The target is a redoxin domain-containing protein from Bacillales.

Target sequence: MFAPQFTLFELQSRQNVSLSDFRGMPVMLTFWVSWCPDCQRDMPNKVQFYQSLDKNTLAFLTVNVTGREHSPESGPQFVYDHQLPFPVLIDQGRELYDAFGCTGVPTTIILDKNHEIAYQFGDKASFYDILQALSSVLNQ

Starting binder sequence: DKEKFKKLFKKFVKILEEKFGGNSKEFELAKKEMEKMLEKALEKGASYNELLIAFYLFIEEVSKNQ

Modelled complex:
């Protein structure tokens, strides 16, 4: 099942980012909102991983689900307040969230190099589970 | 690139040191295992991200035994 295509504004670079910008590269997507305790618990490991990652061979992206925030400024304010280093795509309401079939936050989706959905993880998954899935995709 | 892999190893040795204390038996055993992982990755031509993920998985495994 191929991932839905998207082009969304990315907060840190202030540029639009499309899935096709990463053609041939596996992608890790995390959907999150600022008020979610599980999202906040998920972030420290992902921050550290992102900072260590070779970004030329694995795309690490996040999506702030603005349609699930209290206001459109809540996600961007949280990014600023916590100095989050990773890319933050701004969803149009919850359009991309719904297109990926997310049923909660955080949701972590792993796309293989062909941008087919290989894994989808909800709030019960550990970072260890996510890393095992990434390892599997990188060996392909 | 061997230098990039060695920098990654040193980073994760520091993470181990923070978790176990630099004089602990657990730290020394885990560091030796990570040395073997680095050697194997270089011999097999593993990618940087493959080694990175292997180190993360290893740290999590050894942390579970606390």
């Amino acid at each position: 099942m191929f991932a839905p295509q998207f082009t969304l504004f990315e907060l840190q670079s202030r540029q639009n980012v499309s899935l096709s910008d990463f053609r041939g590269m596996p992608v890790m997507l995390t959907f999150w909102v600022s008020w979610c305790p599980d999202c906040q618990r998920d972030m420290p490991n992902k921050v550290q991983f992102y900072q260590s990652l070779d970004k030329n061979t694995l795309a690490f992206l996040t999506v702030n689900v603005t349609g699930r925030e209290h206001s459109p400024e809540s996600g961007p304010q949280f990014v600023y307040d916590h100095q989050l280093p990773f890319p933050v795509l701004i969803d149009q309401g919850r359009e991309l969230y719904d297109a990926f079939g997310c049923t909660g936050v955080p949701t972590t989706i792993i796309l293989d190099k062909n941008h087919e959905i290989a894994y989808q993880f909800g709030d019960k998954a550990s970072f260890y589970d996510i890393l095992q899935a990434l390892s599997s995709v990188l060996n392909q | 690139d061997k230098e990039k892999f060695k920098k990654l190893f040193k980073k994760f040795v520091k993470i181990l040191e923070e978790k176990f204390g630099g004089n602990s038996k657990e730290f020394e055993l885990a560091k030796k295992e990570m040395e073997k992982m680095l050697e194997k990755a270089l011999e097999k031509g593993a990618s940087y991200n493959e080694l990175l993920i292997a180190f993360y998985l290893f740290i999590e495994e050894v942390s579970k035994n606390q």

Everything said here about structures and binding comes from computational prediction, not from measurement.

We begin with three binder mutations: valine in place of Ile15, glutamate in place of Leu52 and lysine in place of Glu60. The combination is predicted to be strongly deleterious, and no reliable complex emerges. Leu52 had rested against the target's Phe49, Ser52 and Leu53, a largely oily patch where burying a charge is probably costly, though the other mutations may share the blame.

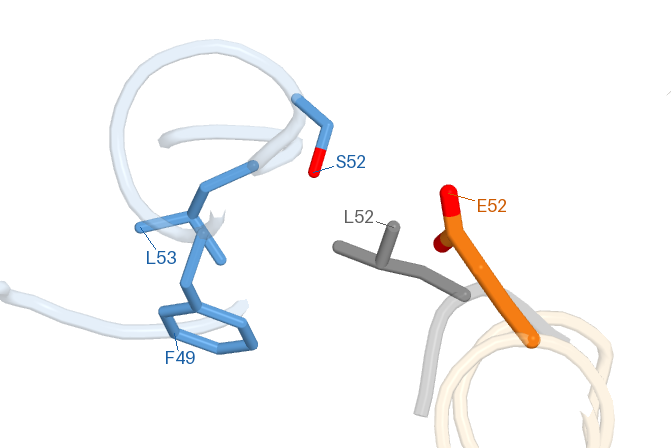
Glutamate in place of binder Leu52, with the old side chain gray, the new one orange, and target Phe49, Ser52 and Leu53 blue. Each close-up shows one of several predicted models, with close polar atoms joined by dashes; the text counts only contacts that most of the models share.

Back on the starting design, we put alanine in place of Leu52 and methionine in place of both Tyr56 and Leu57, all in the third helix. The result is predicted to be neutral, so we do not keep it. Alanine gives up most of the leucine's packing. Met56 still covers the target's Gln48, Phe49, Phe127 and Leu131, without tyrosine's hydrogen bonds, and Met57 still meets target Tyr128, Leu131 and Gln132. Flexible hydrophobic side chains seem acceptable here.

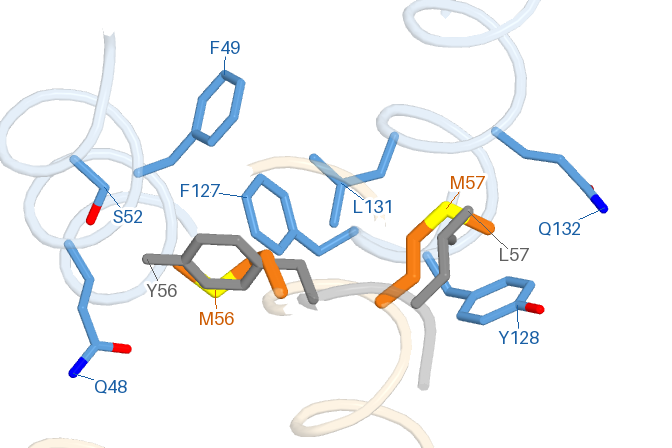
Methionines in place of binder Tyr56 and Leu57, beside target Phe49, Phe127, Tyr128 and Leu131.

Now take arginine in place of Lys4, phenylalanine in place of Leu52 and aspartate in place of Glu60. The modelled interface deteriorates badly, leaving the binder's placement uncertain. A rigid ring may not fit where leucine met the target's Phe49 and Leu53. But Lys4 had paired with target Asp54 and Glu60 had leaned on target Tyr128, so we cannot single out a cause.

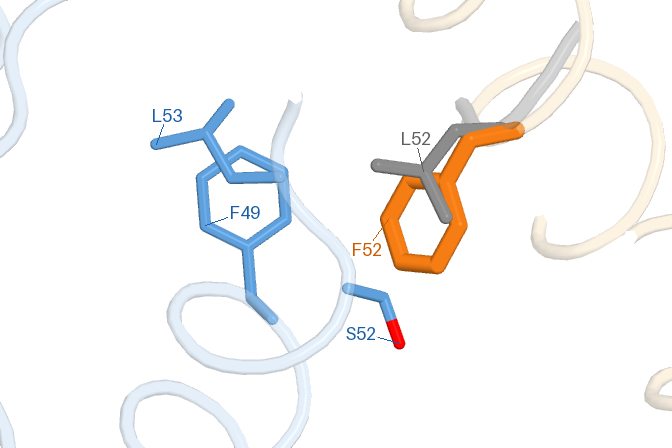
Phenylalanine in place of binder Leu52, beside target Phe49, Ser52 and Leu53.

Glutamine in place of Glu50, on its own, is predicted to be beneficial. The glutamate, in the third helix, only grazed the target's Leu138 and Asn139. Glutamine hydrogen-bonds to both, reaching Leu138 at its backbone, plausibly because an amide can donate hydrogen bonds where a carboxylate only accepts them. Although binder Tyr56 loses its bond to the backbone of target Gln48, this becomes the best design so far.

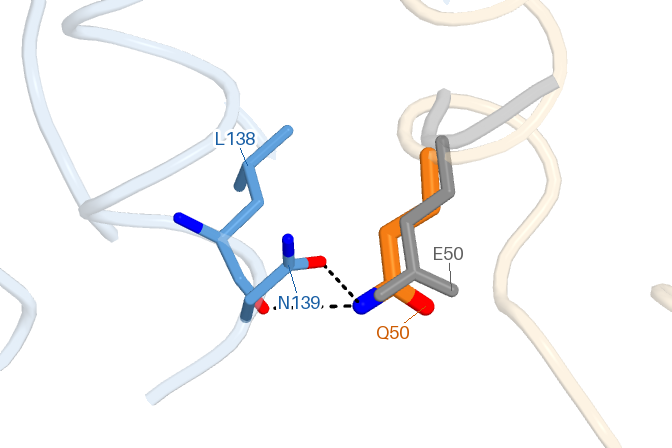
Glutamine in place of binder Glu50, beside target Leu138 and Asn139.

Building on that, tyrosine in place of Ile53 is predicted to diminish binding sharply. The isoleucine sat in the middle of the interface, among the target's Phe49, Leu131, Leu134 and Ser135. With tyrosine there is no convincing bound arrangement, which suggests that this hollow lacks room for a large ring with a polar tip.

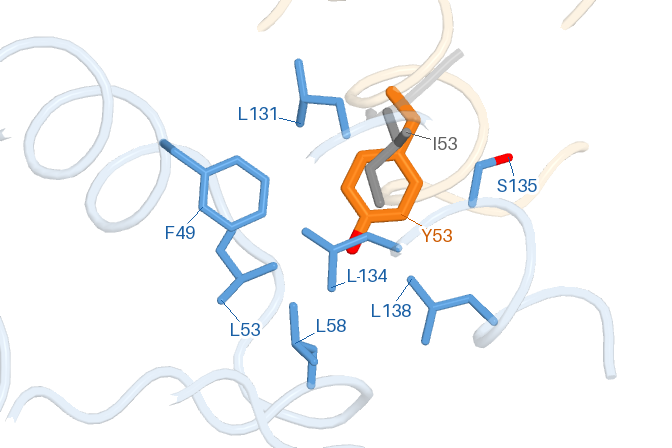
Tyrosine in place of binder Ile53, among target Phe49, Leu131, Leu134, Ser135 and Leu138.

The next design has valine in place of Lys11, arginine in place of Tyr48, lysine in place of Tyr56 and tyrosine in place of Leu57. Together they are predicted to be severely deleterious, and the binder finds no definite position. Lys11 and Tyr48 had both hydrogen-bonded to target Ser52, while Tyr56 covered target Phe49, Phe127 and Leu131. A charge on that hydrophobic surface is one likely problem among several.

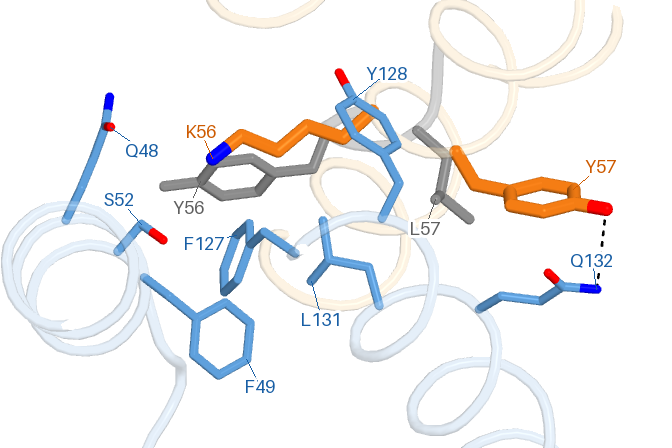
Lysine in place of binder Tyr56 and tyrosine in place of Leu57, near target Phe49, Phe127, Tyr128 and Leu131.

What about phenylalanine in place of Asn49? The modelled interface deteriorates drastically, with no trustworthy complex to inspect. The asparagine had hydrogen-bonded to the target's Thr57 and to the backbone of its Asp54, both in a loop. Phenylalanine can make neither bond, and its bulk probably crowds that loop.

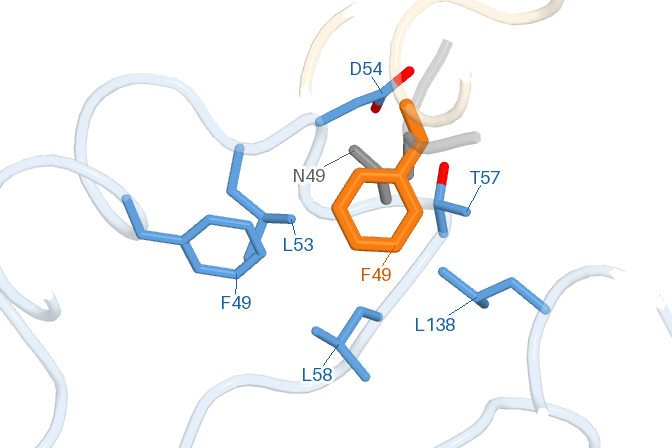
Phenylalanine in place of binder Asn49, near target Leu53, Asp54 and Thr57.

Consider arginine in place of Lys11, glutamate in place of Ser24, and methionine in place of both Tyr56 and Leu57. This set is predicted to boost binding, and all four mutations carry forward. Arg11 preserves the hydrogen bond to target Ser52, and Glu24 makes no lasting contact. Met56 loses tyrosine's bond to the backbone of target Phe49 but keeps the hydrophobic packing and adds target Gln48, while Met57 retains leucine's partners. The methionines may mould well to this surface, although no design tests them alone.

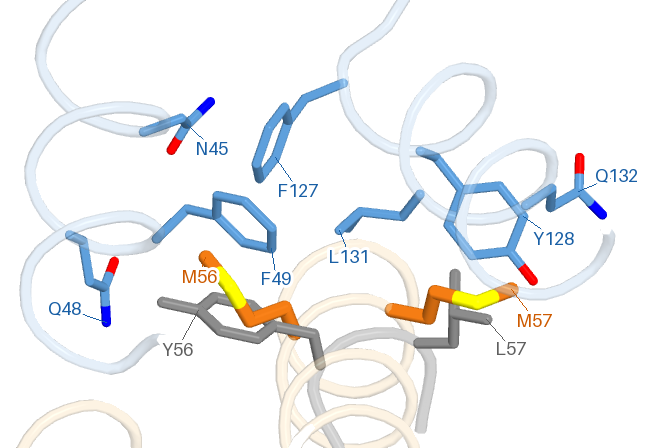
Methionines in place of binder Tyr56 and Leu57, with target Gln48, Phe49, Phe127, Tyr128, Leu131 and Gln132.

To that we add glutamine in place of Phe12, arginine in place of Lys19 and valine in place of Ile53. The modelled interface improves, making this the best design so far. In the first helix, Gln12 hydrogen-bonds to target Ser52, which phenylalanine merely brushed, and Arg19 just reaches target Asn45 and Gln48. The smaller Val53 holds on to target Leu131, Leu134 and Ser135 but releases Leu138, which the binder's Asn49 and Gln50 engage. The gain could come from the polar contacts, an easier central fit, or both.

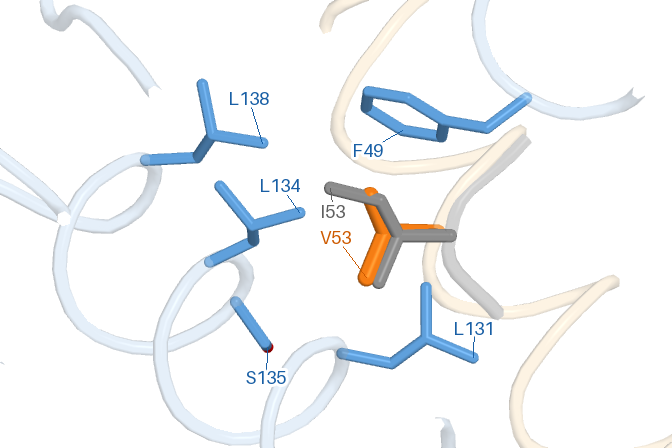
Valine in place of binder Ile53, among target Phe49, Leu131, Leu134, Ser135 and Leu138.

Next come valine in place of Ile15, proline in place of Arg19, and aspartate in place of both Asn49 and Glu60. The effect is predicted to be strongly deleterious, although the binder still docks. Asp49 keeps the hydrogen bonds to the target's loop, Val15 nearly loses target Gln48, and Asp60 touches target Tyr128 instead of Phe127. These modest shifts hardly explain so large a drop; proline may be disturbing the first helix.

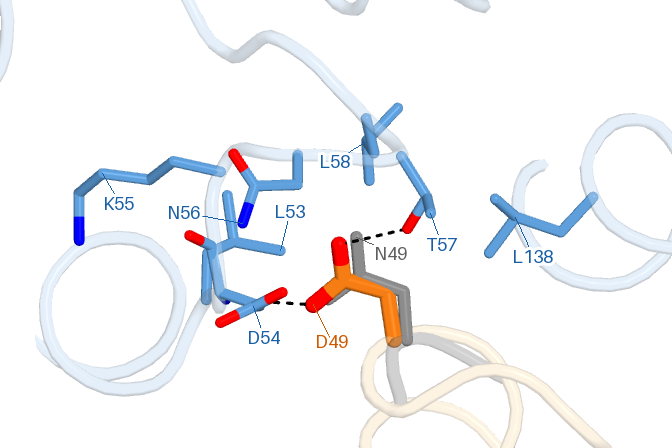
Aspartate in place of binder Asn49, beside target Leu53, Asp54, Thr57 and Leu138.

With tryptophan in place of Ile15, isoleucine in place of Gln50 and leucine in place of Val53, predicted binding diminishes greatly, and no dependable placement remains. Isoleucine's side chain cannot reproduce glutamine's hydrogen bonds to target Leu138 and Asn139. The other two mutations add bulk, against target Gln48 and around target Leu131 respectively, so crowding may contribute as well.

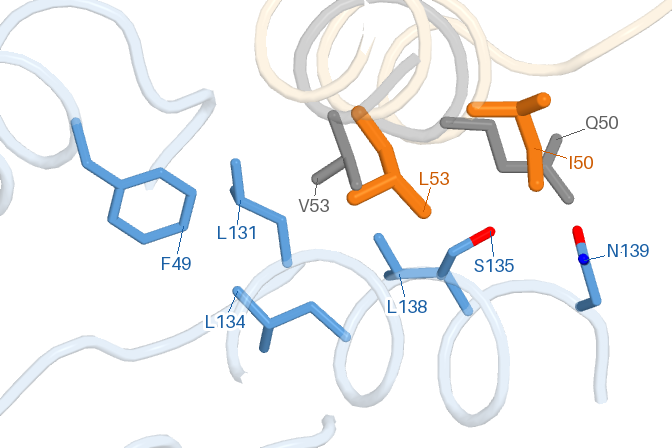
Leucine in place of binder Val53 and isoleucine in place of Gln50, overlaid on the earlier design's pose near target Leu131, Leu134, Leu138 and Asn139.

Near the binder's C-terminus, methionine in place of Asn65 is predicted to be highly deleterious. Neither side chain has a stable contact with the target. Elsewhere, binder Arg11 and Ile15 lose their packing against target Ser52 and Gln48, while binder Glu60 and Glu61 pick up target Tyr128. That hints at a shift in how the binder sits, but the contacts leave the size of the loss unexplained.

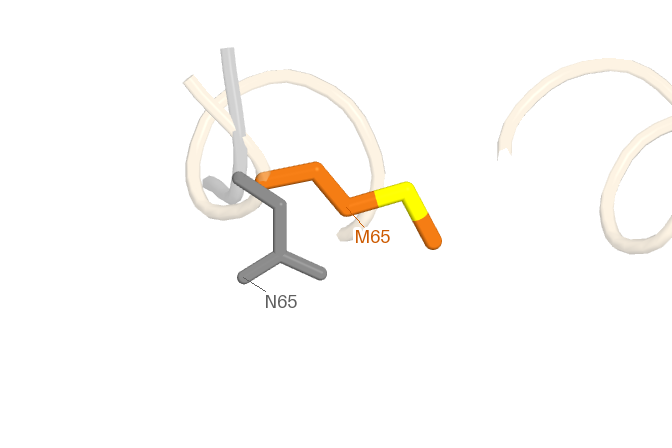
Methionine in place of binder Asn65, with no target residue near enough to draw.

Suppose we put arginine in place of both Lys4 and Lys25, and glutamate in place of Lys10. The design is predicted to be neutral, and we set it aside. Lys4 no longer holds target Asp54 in the best design so far, and arginine restores that salt bridge. The other two positions stay clear of the target, and binder Arg11 loses its packing on target Ser52. The salt bridge may be worth little in competition with water.

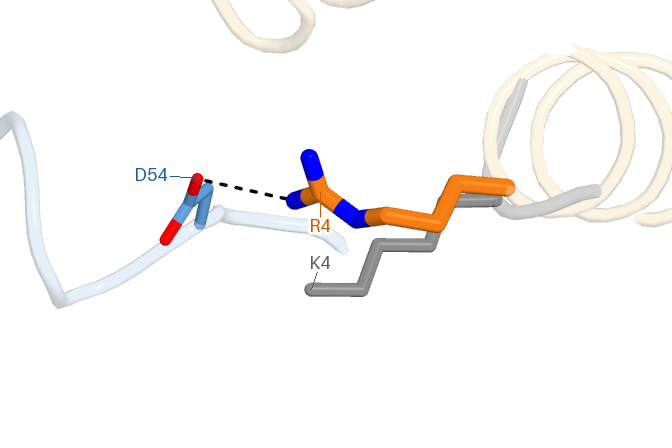
Arginine in place of binder Lys4, with target Asp54.

Another design combines glutamate in place of Lys6, leucine in place of Phe20, arginine in place of Glu33 and histidine in place of Tyr48. Predicted binding is essentially unchanged, so none is retained. Only position 48 contacts the target, and histidine does what tyrosine did, bonding to the backbone of target Ser52 and lying against Asp54. Meanwhile binder Arg19 gains a hydrogen bond to target Asn45, and binder Val53 slips off target Leu134.

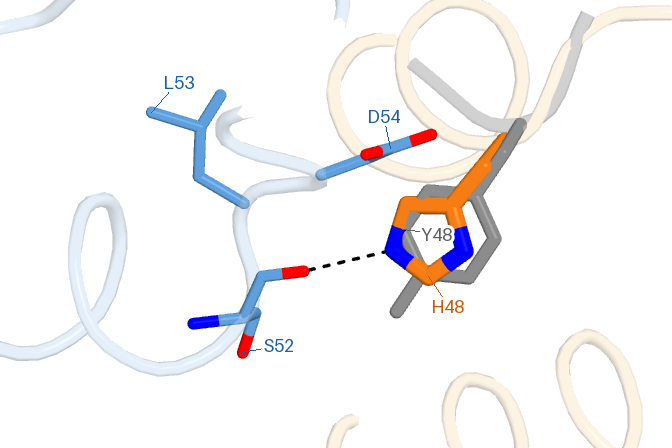
Histidine in place of binder Tyr48, beside target Ser52, Leu53 and Asp54.

Histidine in place of Tyr48 appears again, now with lysine in place of both Glu17 and Glu28, and isoleucine in place of Leu42. The modelled interface holds about level, and the best design so far stands. Histidine again preserves tyrosine's contacts, while the other three residues do not engage the target. A ring that can donate a hydrogen bond seems to suffice at position 48.

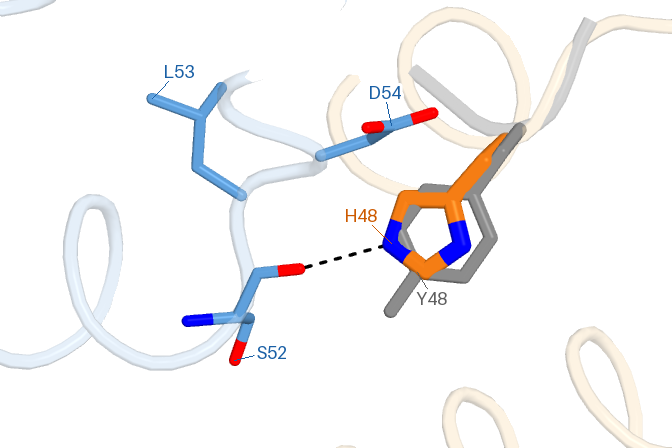
Target Ser52, Leu53 and Asp54 around histidine in place of binder Tyr48.

Now take tyrosine in place of Arg19, glycine in place of Asn49, tryptophan in place of Met56 and arginine in place of Glu60. These are predicted to diminish binding severely, leaving no credible complex. Glycine removes the side chain that gripped the target's loop and may loosen the third helix. Tryptophan may also be too large where methionine lay across target Phe49, Phe127 and Leu131, but we cannot separate these effects.

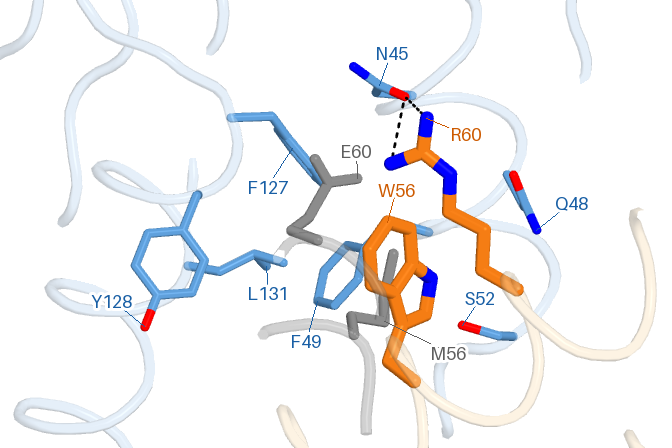
Tryptophan in place of binder Met56 and arginine in place of Glu60, near target Phe49, Phe127, Tyr128 and Leu131.

Arginine in place of both Lys4 and Lys25, together with histidine in place of Tyr48, is predicted to be neutral and is not adopted. Arg4 forms its salt bridge with target Asp54, His48 maintains the bond to the backbone of target Ser52, and Arg25 has no steady partner on the target. Even with no contact lost elsewhere, the extra charge pair brings no evident advantage.

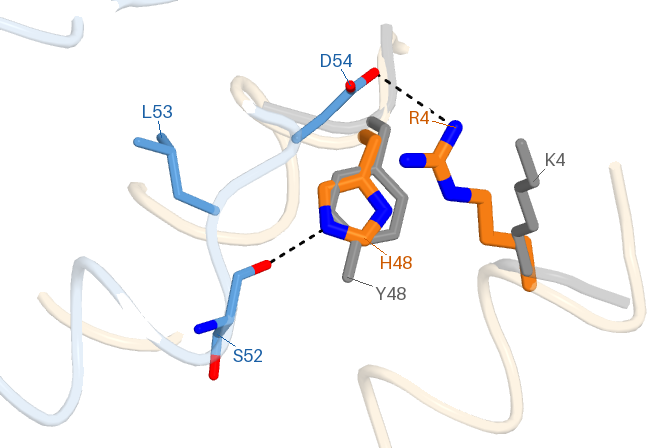
Histidine in place of binder Tyr48 and arginine in place of Lys4, beside target Ser52, Leu53 and Asp54.

The best design overall is therefore the one that introduced Gln12, Arg19 and Val53, on top of Gln50 and then Arg11, Glu24, Met56 and Met57. Its interface is modelled with confidence and is predicted to be far better than the starting one.

Its sequence: DKEKFKKLFKRQVKILEERFGGNEKEFELAKKEMEKMLEKALEKGASYNQLLVAFMMFIEEVSKNQ

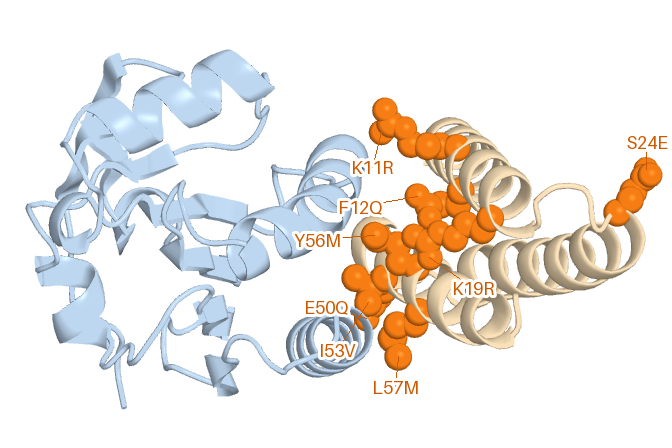
The whole final complex, with the target pale blue, the binder pale orange and the side chains that differ from the start as orange spheres.

So what does this target want? The predictions favor a helix that lays moderately sized hydrophobic side chains across the target's Phe49, Leu53, Phe127, Tyr128, Leu131 and Leu134. On the binder, that means leucine at 52, valine or isoleucine at 53, and methionines at 56 and 57, with Glu60 alongside.

Around that core, they favor hydrogen bonds. The clearest case is binder Gln50, reaching target Leu138 and Asn139. Binder Asn49 holds the target's loop at Asp54 and Thr57, while the binder's Arg11, Gln12 and a tyrosine or histidine at 48 gather around target Gln51 and Ser52. Nearby, binder Ile15 rests on target Gln48.

The predictions argue most directly against tyrosine at binder position 53, phenylalanine at 49 and, for unclear reasons, methionine at 65. More tentatively, since these came with other mutations, they disfavor charge at 52 or 56, phenylalanine at 52, tryptophan at 56 and proline in the first helix. An added salt bridge to target Asp54 is expected to do little for binding.